The starting design is a 63-residue helical minibinder directed at archaeal 30S ribosomal protein S5.

Target sequence: MPRPRSRPRENHRRREERVTPPIRETWKPKTELGKKVFSGEVKEIHLLLDQGQKIMEQEIVDILIPTIESELLQIGQAKGKFGGGKRRVFRQTQKKTKEGNKPRFATLAVVGNKQGVVGIGYGKSRETVPAREKALRNAKCGVFKIRRGCGSWECGCGQPHSLPFAVEGKCGSAIVKLIPAPKGTGLRVDKEIAKILDLAGISDVWSQTYGQTKTKFNLLKATEKALQSLMETKLQDTHYERLSVVEHAIKKEE

Starting design: DENLRYFRMLKRRFMRFFRIEEYEEIIRDIRRAMRESDDKRYIMRLEKMLIQVEFVLMRKRNQ

Backbone model:
């Protein structure tokens, strides 16, 4: 919880409140893109994503999307014999080494601005904290933009609350189909898919899943692929109006 | 209502697993329904469905 700044008092010594330094004061960019973002030459993430430039430093995203939110996805095993318990955010496995079997912790993070930019990242380490940090860094470095819209034939609200059209993604044997839904439907999807869609800025979607869905990692990677395909489809000018397509996170004031 | 029942039948066909030929048939049926109706609201809903089926067909042909 960040603390508000307080004025020092002349006659009473209080514990000084600490303020996290601005990222520009602690970050030394290593890539050309990082240097451009540091200098202020690049101010909008949409241009980077449209050009397909690779983001190698998570600080680029932290500067360009200061309101970015993140969440760990529950890809671990279900608790209990019958699988009724809460799934863990870390999947623990064993890795064979010269010194014997050592535990490995893996996690999947999602980041997003709730306005059409989302990223998913995988992190693995011998310890949970480094695994989480790798997952978050990889999610930020892997952000992509999506199209939002009003694609449901039962809705004509004209707001980009859903998908403009149905999309599908596959990873391993898992297949995910995301289908536009009318305003007010909510996210009728797997709970972990809902976290991804919420951070992407989508409020109303139906889903259909096929194949091996017990492996949450594959299900969620299939979801990522479905969302990536939203920008890959060529659209005609008439589609933008009729499906209320929005490709930008920034609202224009006029 | 007969229009609503037919619309729901088209929706069911689209929402299932289909081969390319099935999507082509759905497109033809939607276009015929649009030609044969005077119900403006029904036609607009059919057009929105048509656009969605055309997107899915285009992507399947590119796979």

Binder residues are numbered up to 63, and all higher numbers belong to the target. Helix 1 lays Phe7, Lys11 and Phe14 against target Trp153, and Phe17 in the following loop meets Tyr210. On helix 3, Lys48 and Gln52 hydrogen-bond to the target backbone, while Ile51 and Phe55 rest against His239 and Leu243. All structures and outcomes here are computed predictions, with no experimental confirmation.

## Round 1: R45N+F55D

Binder Arg45 only grazes target Trp153 and Glu154, while Phe55 lies against Phe165, Thr233, Leu235, His239 and Leu243. Where R45N+F55D is made, predicted affinity slips, and the start remains the working design. No reliable pose emerges. A carboxylate on this largely nonpolar patch may be costly, though either edit could be responsible.

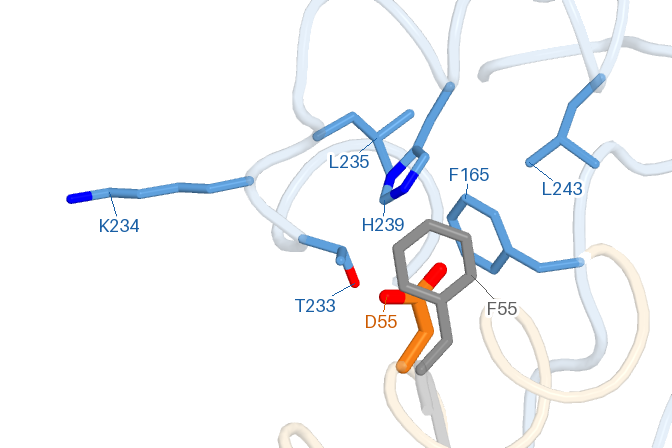
F55D near target Phe165, Leu235 and His239, with the old side chain gray, the new one orange and target residues blue. Only one of the repeated predictions is pictured each time, with dashes for its possible hydrogen bonds; a bond that most other predictions lack is treated as absent in the text.

## Round 2: R59N

Arg59, late in helix 3, makes only glancing contact with target Ser229 and Thr233. R59N strongly favors predicted binding and enters the working design. Asn59 hydrogen-bonds to Thr233, and the binder's loop gains contacts with Ile175 and Lys177. The shorter, neutral side chain may let the binder settle closer to the target's strands.

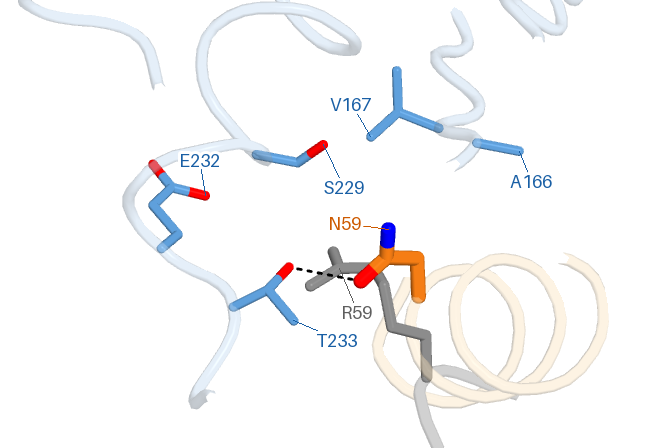
R59N beside target Ser229, Glu232 and Thr233.

## Round 3: F18R+Q52H

Loop residue Phe18 touches target Ile175, Lys177 and Tyr210, and Gln52 bonds to the backbone of Gly151, Pro164 and Ala166. Set against the working design, F18R+Q52H is far inferior in predicted binding and is dropped. The binder cannot be placed with confidence. Lost aromatic packing or disrupted hydrogen bonds could each contribute.

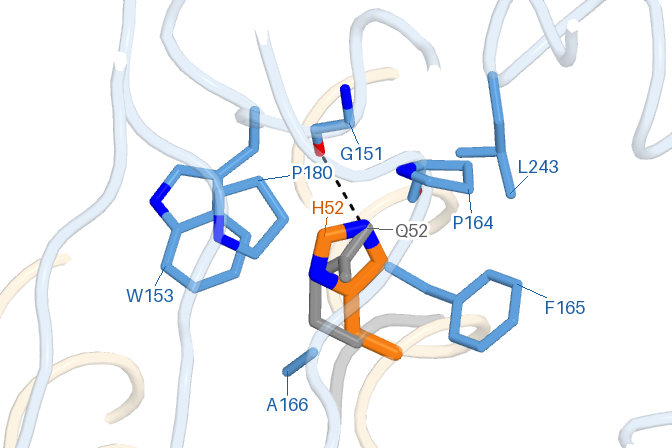
Q52H among target Gly151, Pro164 and Ala166.

## Round 4: Q52S+F55S

Besides its backbone bonds, Gln52 touches target Trp153, Phe165 and Pro180, while Phe55 covers Phe165 and Leu235. The predicted effect of Q52S+F55S is that binding gets much stronger, and both edits are carried forward. Each serine hydrogen-bonds to the Ala166 backbone, and binder Ile51 now reaches Phe165. Together, the small side chains probably let helix 3 sit closer.

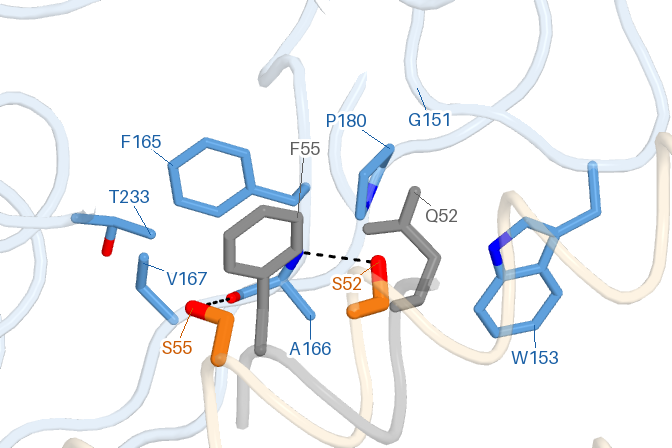
Q52S+F55S with target Trp153, Phe165 and Ala166.

## Round 5: F18L+S55F

Phe18 rests on target Ile175, Lys177 and Tyr210, and Ser55 touches Phe165 and bonds to Ala166. F18L+S55F seems to diminish predicted affinity and is set aside. Leu18 finds no lasting contact, and Phe55 recovers much of its earlier packing but lacks the backbone bond. Either loss could outweigh the added nonpolar contact.

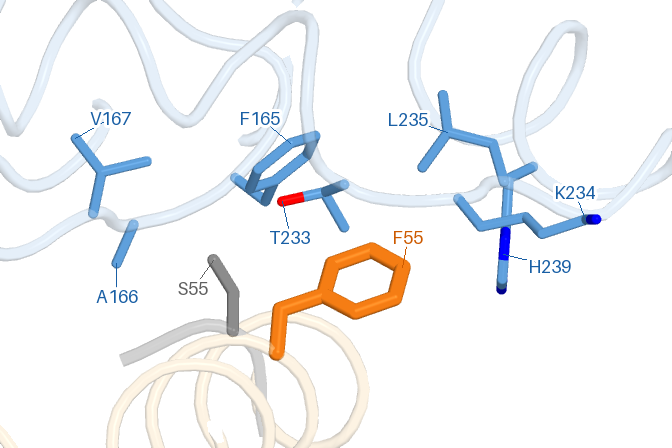
S55F near target Phe165, Thr233 and Leu235.

## Round 6: F7A+F17A

Phe7 leans on target Trp153, while Phe17 bonds to Lys177 through its own backbone. With F7A+F17A, predicted affinity climbs, and the pair joins the working design. Ala7 still touches Trp153, now accompanied by binder Leu4 and Arg8. The Ala17 backbone bonds to both Lys177 and Tyr210. Removing the rings may ease the approach of helix 1 and the loop, though neither edit is tested alone.

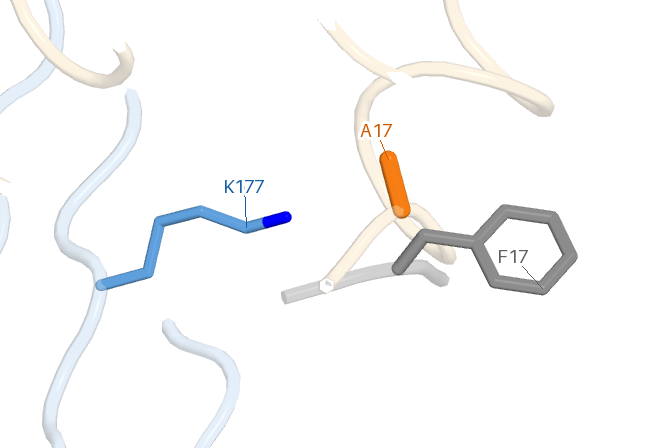
F17A beside target Lys177.

## Round 7: S55L+N59R

Ser55 bonds to the target backbone at Ala166, and Asn59 now does so at Glu168. S55L+N59R disfavors modelled binding and is not kept. Leu55 meets Phe165, Thr233 and Leu235, and Arg59 forms a salt bridge with Glu232. These contacts apparently fail to repay the lost bonds along the strand.

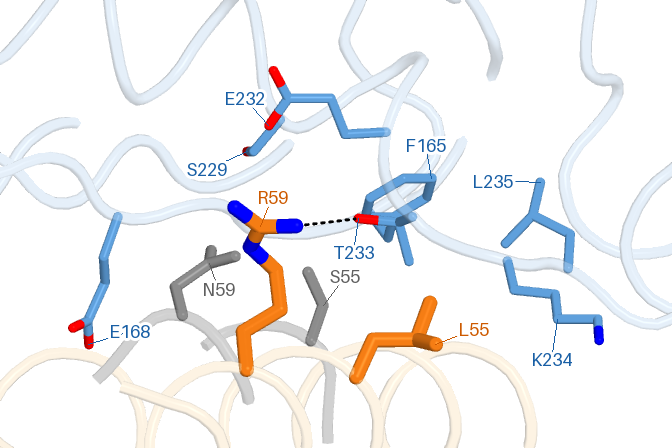
S55L+N59R with target Phe165, Glu168 and Glu232.

## Round 8: K11T+F14L

Lys11 touches target Trp153 and Trp206 and pairs with Glu154, while Phe14 contacts Ala166 and Ile179. The K11T+F14L variant is indistinguishable in predicted binding from the working design, which stays. Thr11 hydrogen-bonds to Trp153, and Leu14 retains Ile179. Binder Arg8 takes over the Glu154 salt bridge, which may compensate.

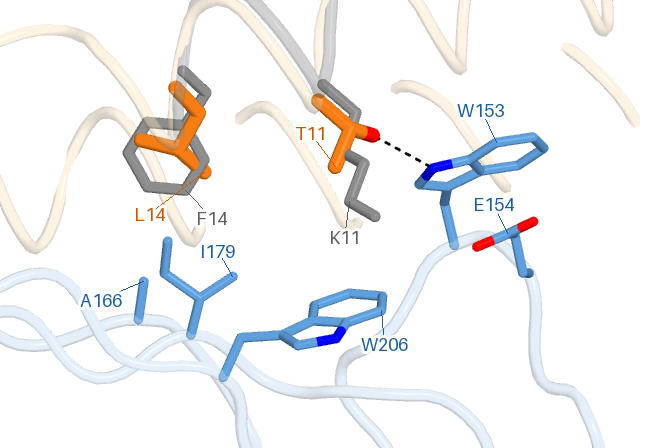
K11T+F14L near target Trp153, Glu154 and Ile179.

## Round 9: L4F

Leu4, early in helix 1, touches target Trp153. The expected effect of L4F is that binding gets neither stronger nor weaker, so leucine remains. Phe4 makes the same contact, suggesting that a ring has little more to gain here.

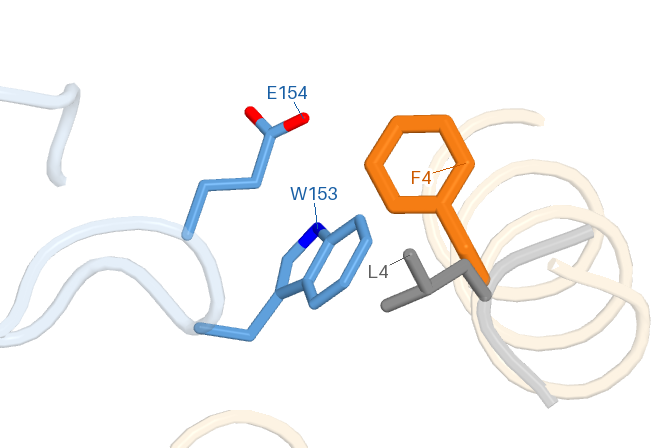
L4F beside target Trp153 and Glu154.

## Round 10: A7L

Ala7 sits against target Trp153. A7L seems to leave predicted affinity intact and is not adopted. Leu7 has no persistent contact, and Trp153 loses binder Leu4 and Arg8 while regaining Phe14. Helix 1 appears to have comparable ways of covering this tryptophan.

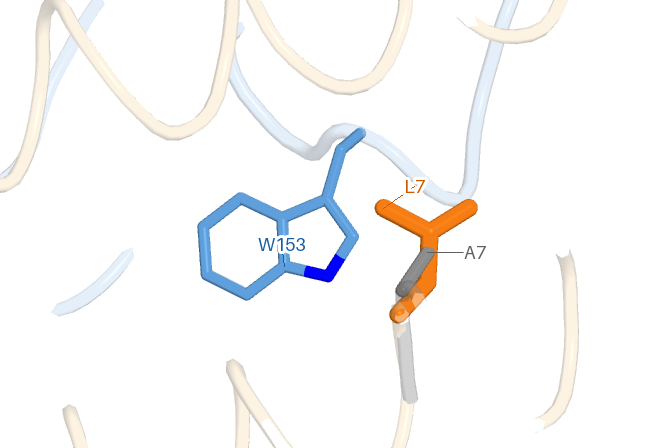
A7L beside target Trp153.

## Round 11: K11F+F18I

Lys11 spans target Trp153, Glu154 and Trp206, and Phe18 contacts Ile175 and Tyr210. Where K11F+F18I is made, computed affinity is preserved, and the working design stands. Phe11 lies against both tryptophans and Ile179, while Ile18 keeps only Tyr210. The extra packing at position 11 may offset the lost salt bridge.

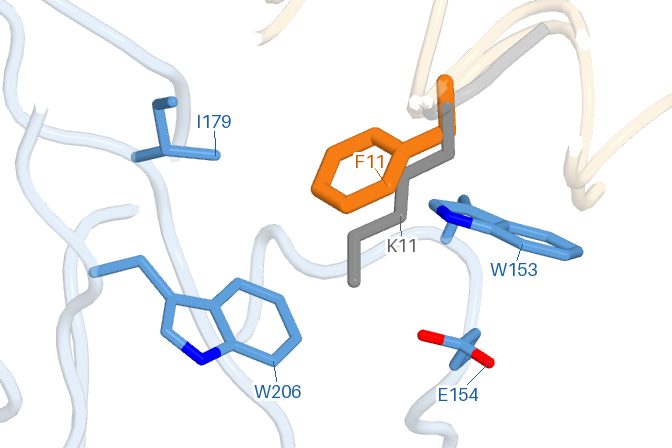
K11F among target Trp153, Ile179 and Trp206.

## Round 12: A7W+K48Q

Ala7 touches target Trp153, and Lys48 bonds to the backbone of Cys150, Ser152 and Cys155. A7W+K48Q disfavors predicted binding and is dropped. Both new residues touch Trp153, but Gln48 makes none of those bonds. Lysine's charged amine probably suits the loop's carbonyls better, although the bulk of Trp7 may also matter.

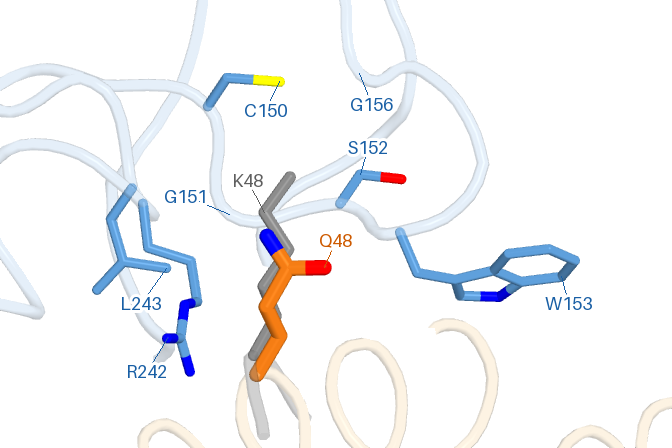
K48Q near target Cys150, Ser152 and Trp153.

## Round 13: R45W+S52I

Arg45 bonds to the backbone of target Trp153, and Ser52 to that of Ala166. Compared with the working design, R45W+S52I is far inferior in modelled binding and is discarded. There is no dependable pose to inspect, but isoleucine has no hydroxyl for the Ala166 bond, and either larger residue could crowd the interface.

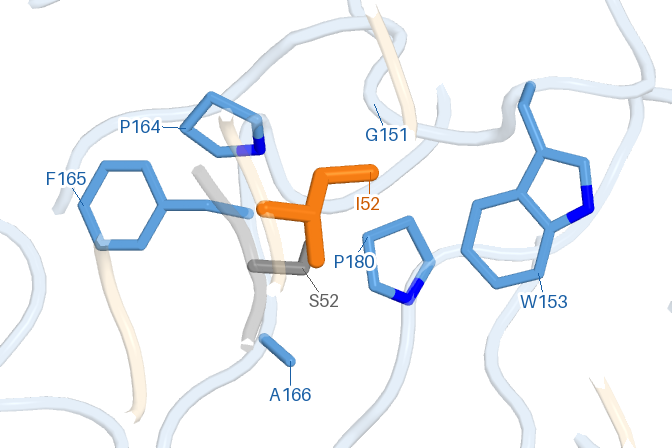
S52I among target Phe165, Ala166 and Pro180.

## Round 14: A7L+S52N

Ala7 contacts target Trp153, while Ser52 nestles against Phe165 and Ala166. A7L+S52N is expected to make binding neither stronger nor weaker, and is not carried forward. Leu7 again lacks a stable contact, and Asn52 bonds to the backbone of Gly151 and Ala166. Since A7L alone is neutral, asparagine looks like a workable substitute for serine.

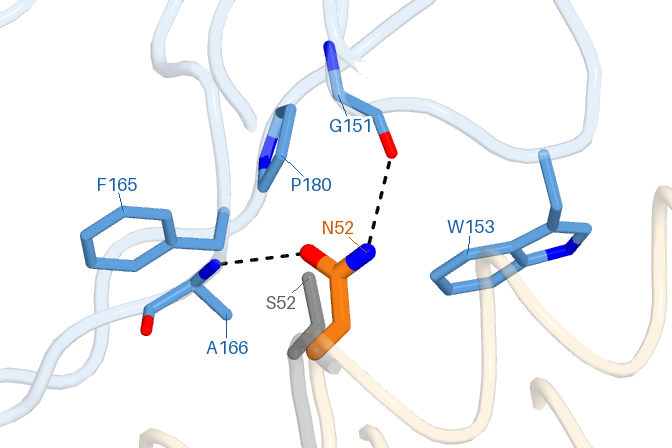
S52N with target Gly151, Trp153 and Ala166.

## Round 15: S52T+S55T

Both serines touch target Phe165 and bond to the Ala166 backbone. S52T+S55T seems to diminish predicted affinity sharply, so the serines stay. Thr52 keeps its bond but Thr55 does not, and binder Arg45, Glu47 and Ile51 lose contacts. Lys48 also ends up near the like charge of target Arg242. The added methyl groups may push helix 3 out of position.

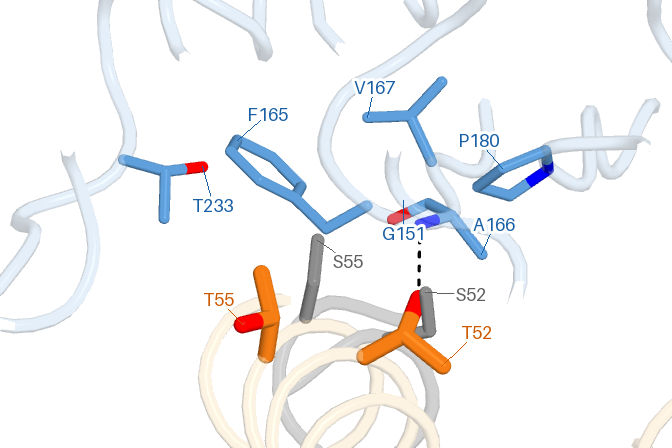
S52T+S55T beside target Phe165, Ala166 and Val167.

## Round 16: A17Y+V56W

The Ala17 backbone bonds to target Lys177 and Tyr210, and Val56 fits against Ala166, Val167, Glu168 and Lys177. With A17Y+V56W, predicted affinity falls steeply, and neither edit is kept. Tyr17 loses the Tyr210 bond, Trp56 loses Ala166, and binder Met15 no longer bonds to Lys177. Bulk at either site may hold the binder off the strands.

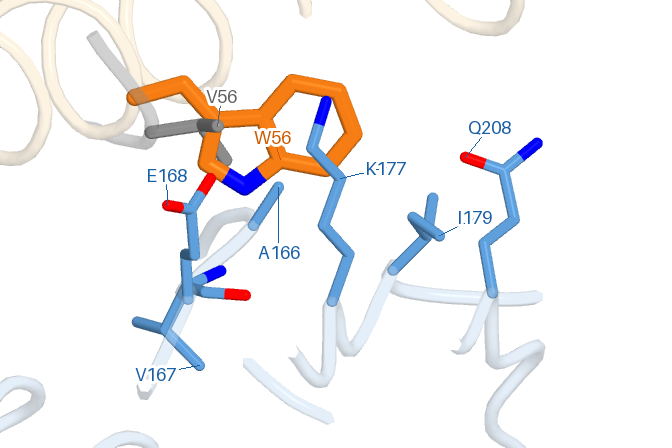
V56W near target Val167, Glu168 and Lys177.

## Round 17: M49I+S52M

Met49 lies on target Trp153, and Ser52 bonds to Ala166. M49I+S52M disfavors predicted binding, leaving the working design unchanged. Ile49 still touches Trp153, while Met52 contacts target Ser152, Ala166 and Pro180 without a hydrogen bond. Losing that bond, along with the one from Arg45 to Trp153, plausibly explains the decline.

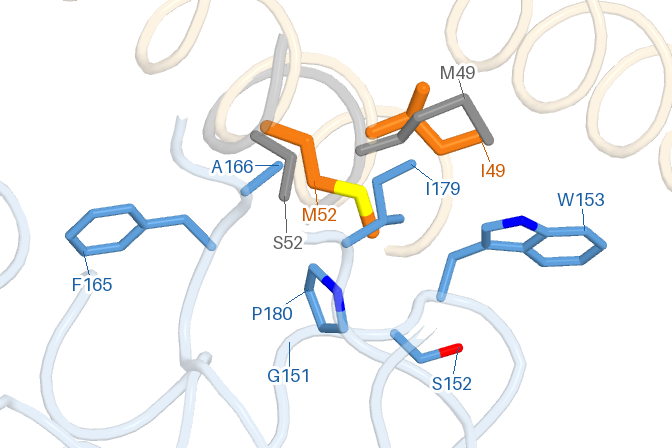
M49I+S52M among target Trp153, Ala166 and Pro180.

## The final design and what the target wants

The best design comes from round 6. It carries F7A+F17A+Q52S+F55S+R59N and is predicted to bind far better than the start.

Final design: DENLRYARMLKRRFMRAFRIEEYEEIIRDIRRAMRESDDKRYIMRLEKMLISVESVLMNKRNQ

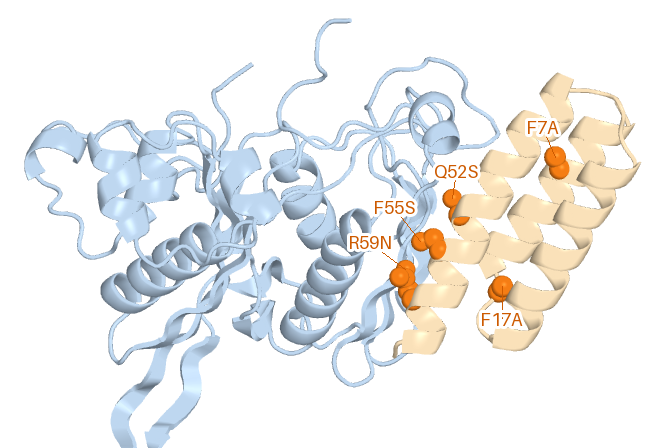
The final complex, with the target pale blue, the binder pale orange and side chains that differ from the start as orange spheres.

The predictions favor short polar side chains on helix 3 that hydrogen-bond to the target backbone at Ala166 and Glu168: serine or asparagine at 52, serine at 55 and asparagine at 59. Only Asn59 shows its benefit as a single edit, and the rest is inferred from pairs. The predictions also favor keeping a compact Val56, with Lys48 and Arg45 bonded to the backbone of the target's Trp153 loop.

Helix 1 covers Trp153 and Ile179 and is more permissive, accepting Phe4, Leu7, Thr11 with Leu14, and Phe11 with Ile18 in the adjoining loop. That loop fares best with a small residue at 17, whose backbone meets Lys177 and Tyr210, and a hydrophobic one at 18 that reaches Tyr210.

The choices to avoid, each seen only in a paired edit, are beta-branched or bulky residues at 52 and 55, aspartate at 55, large aromatics at 17 and 56, and loss of the lysine at 48. Along the target's strands, a close fit and backbone hydrogen bonds appear to count for more than added hydrophobic bulk.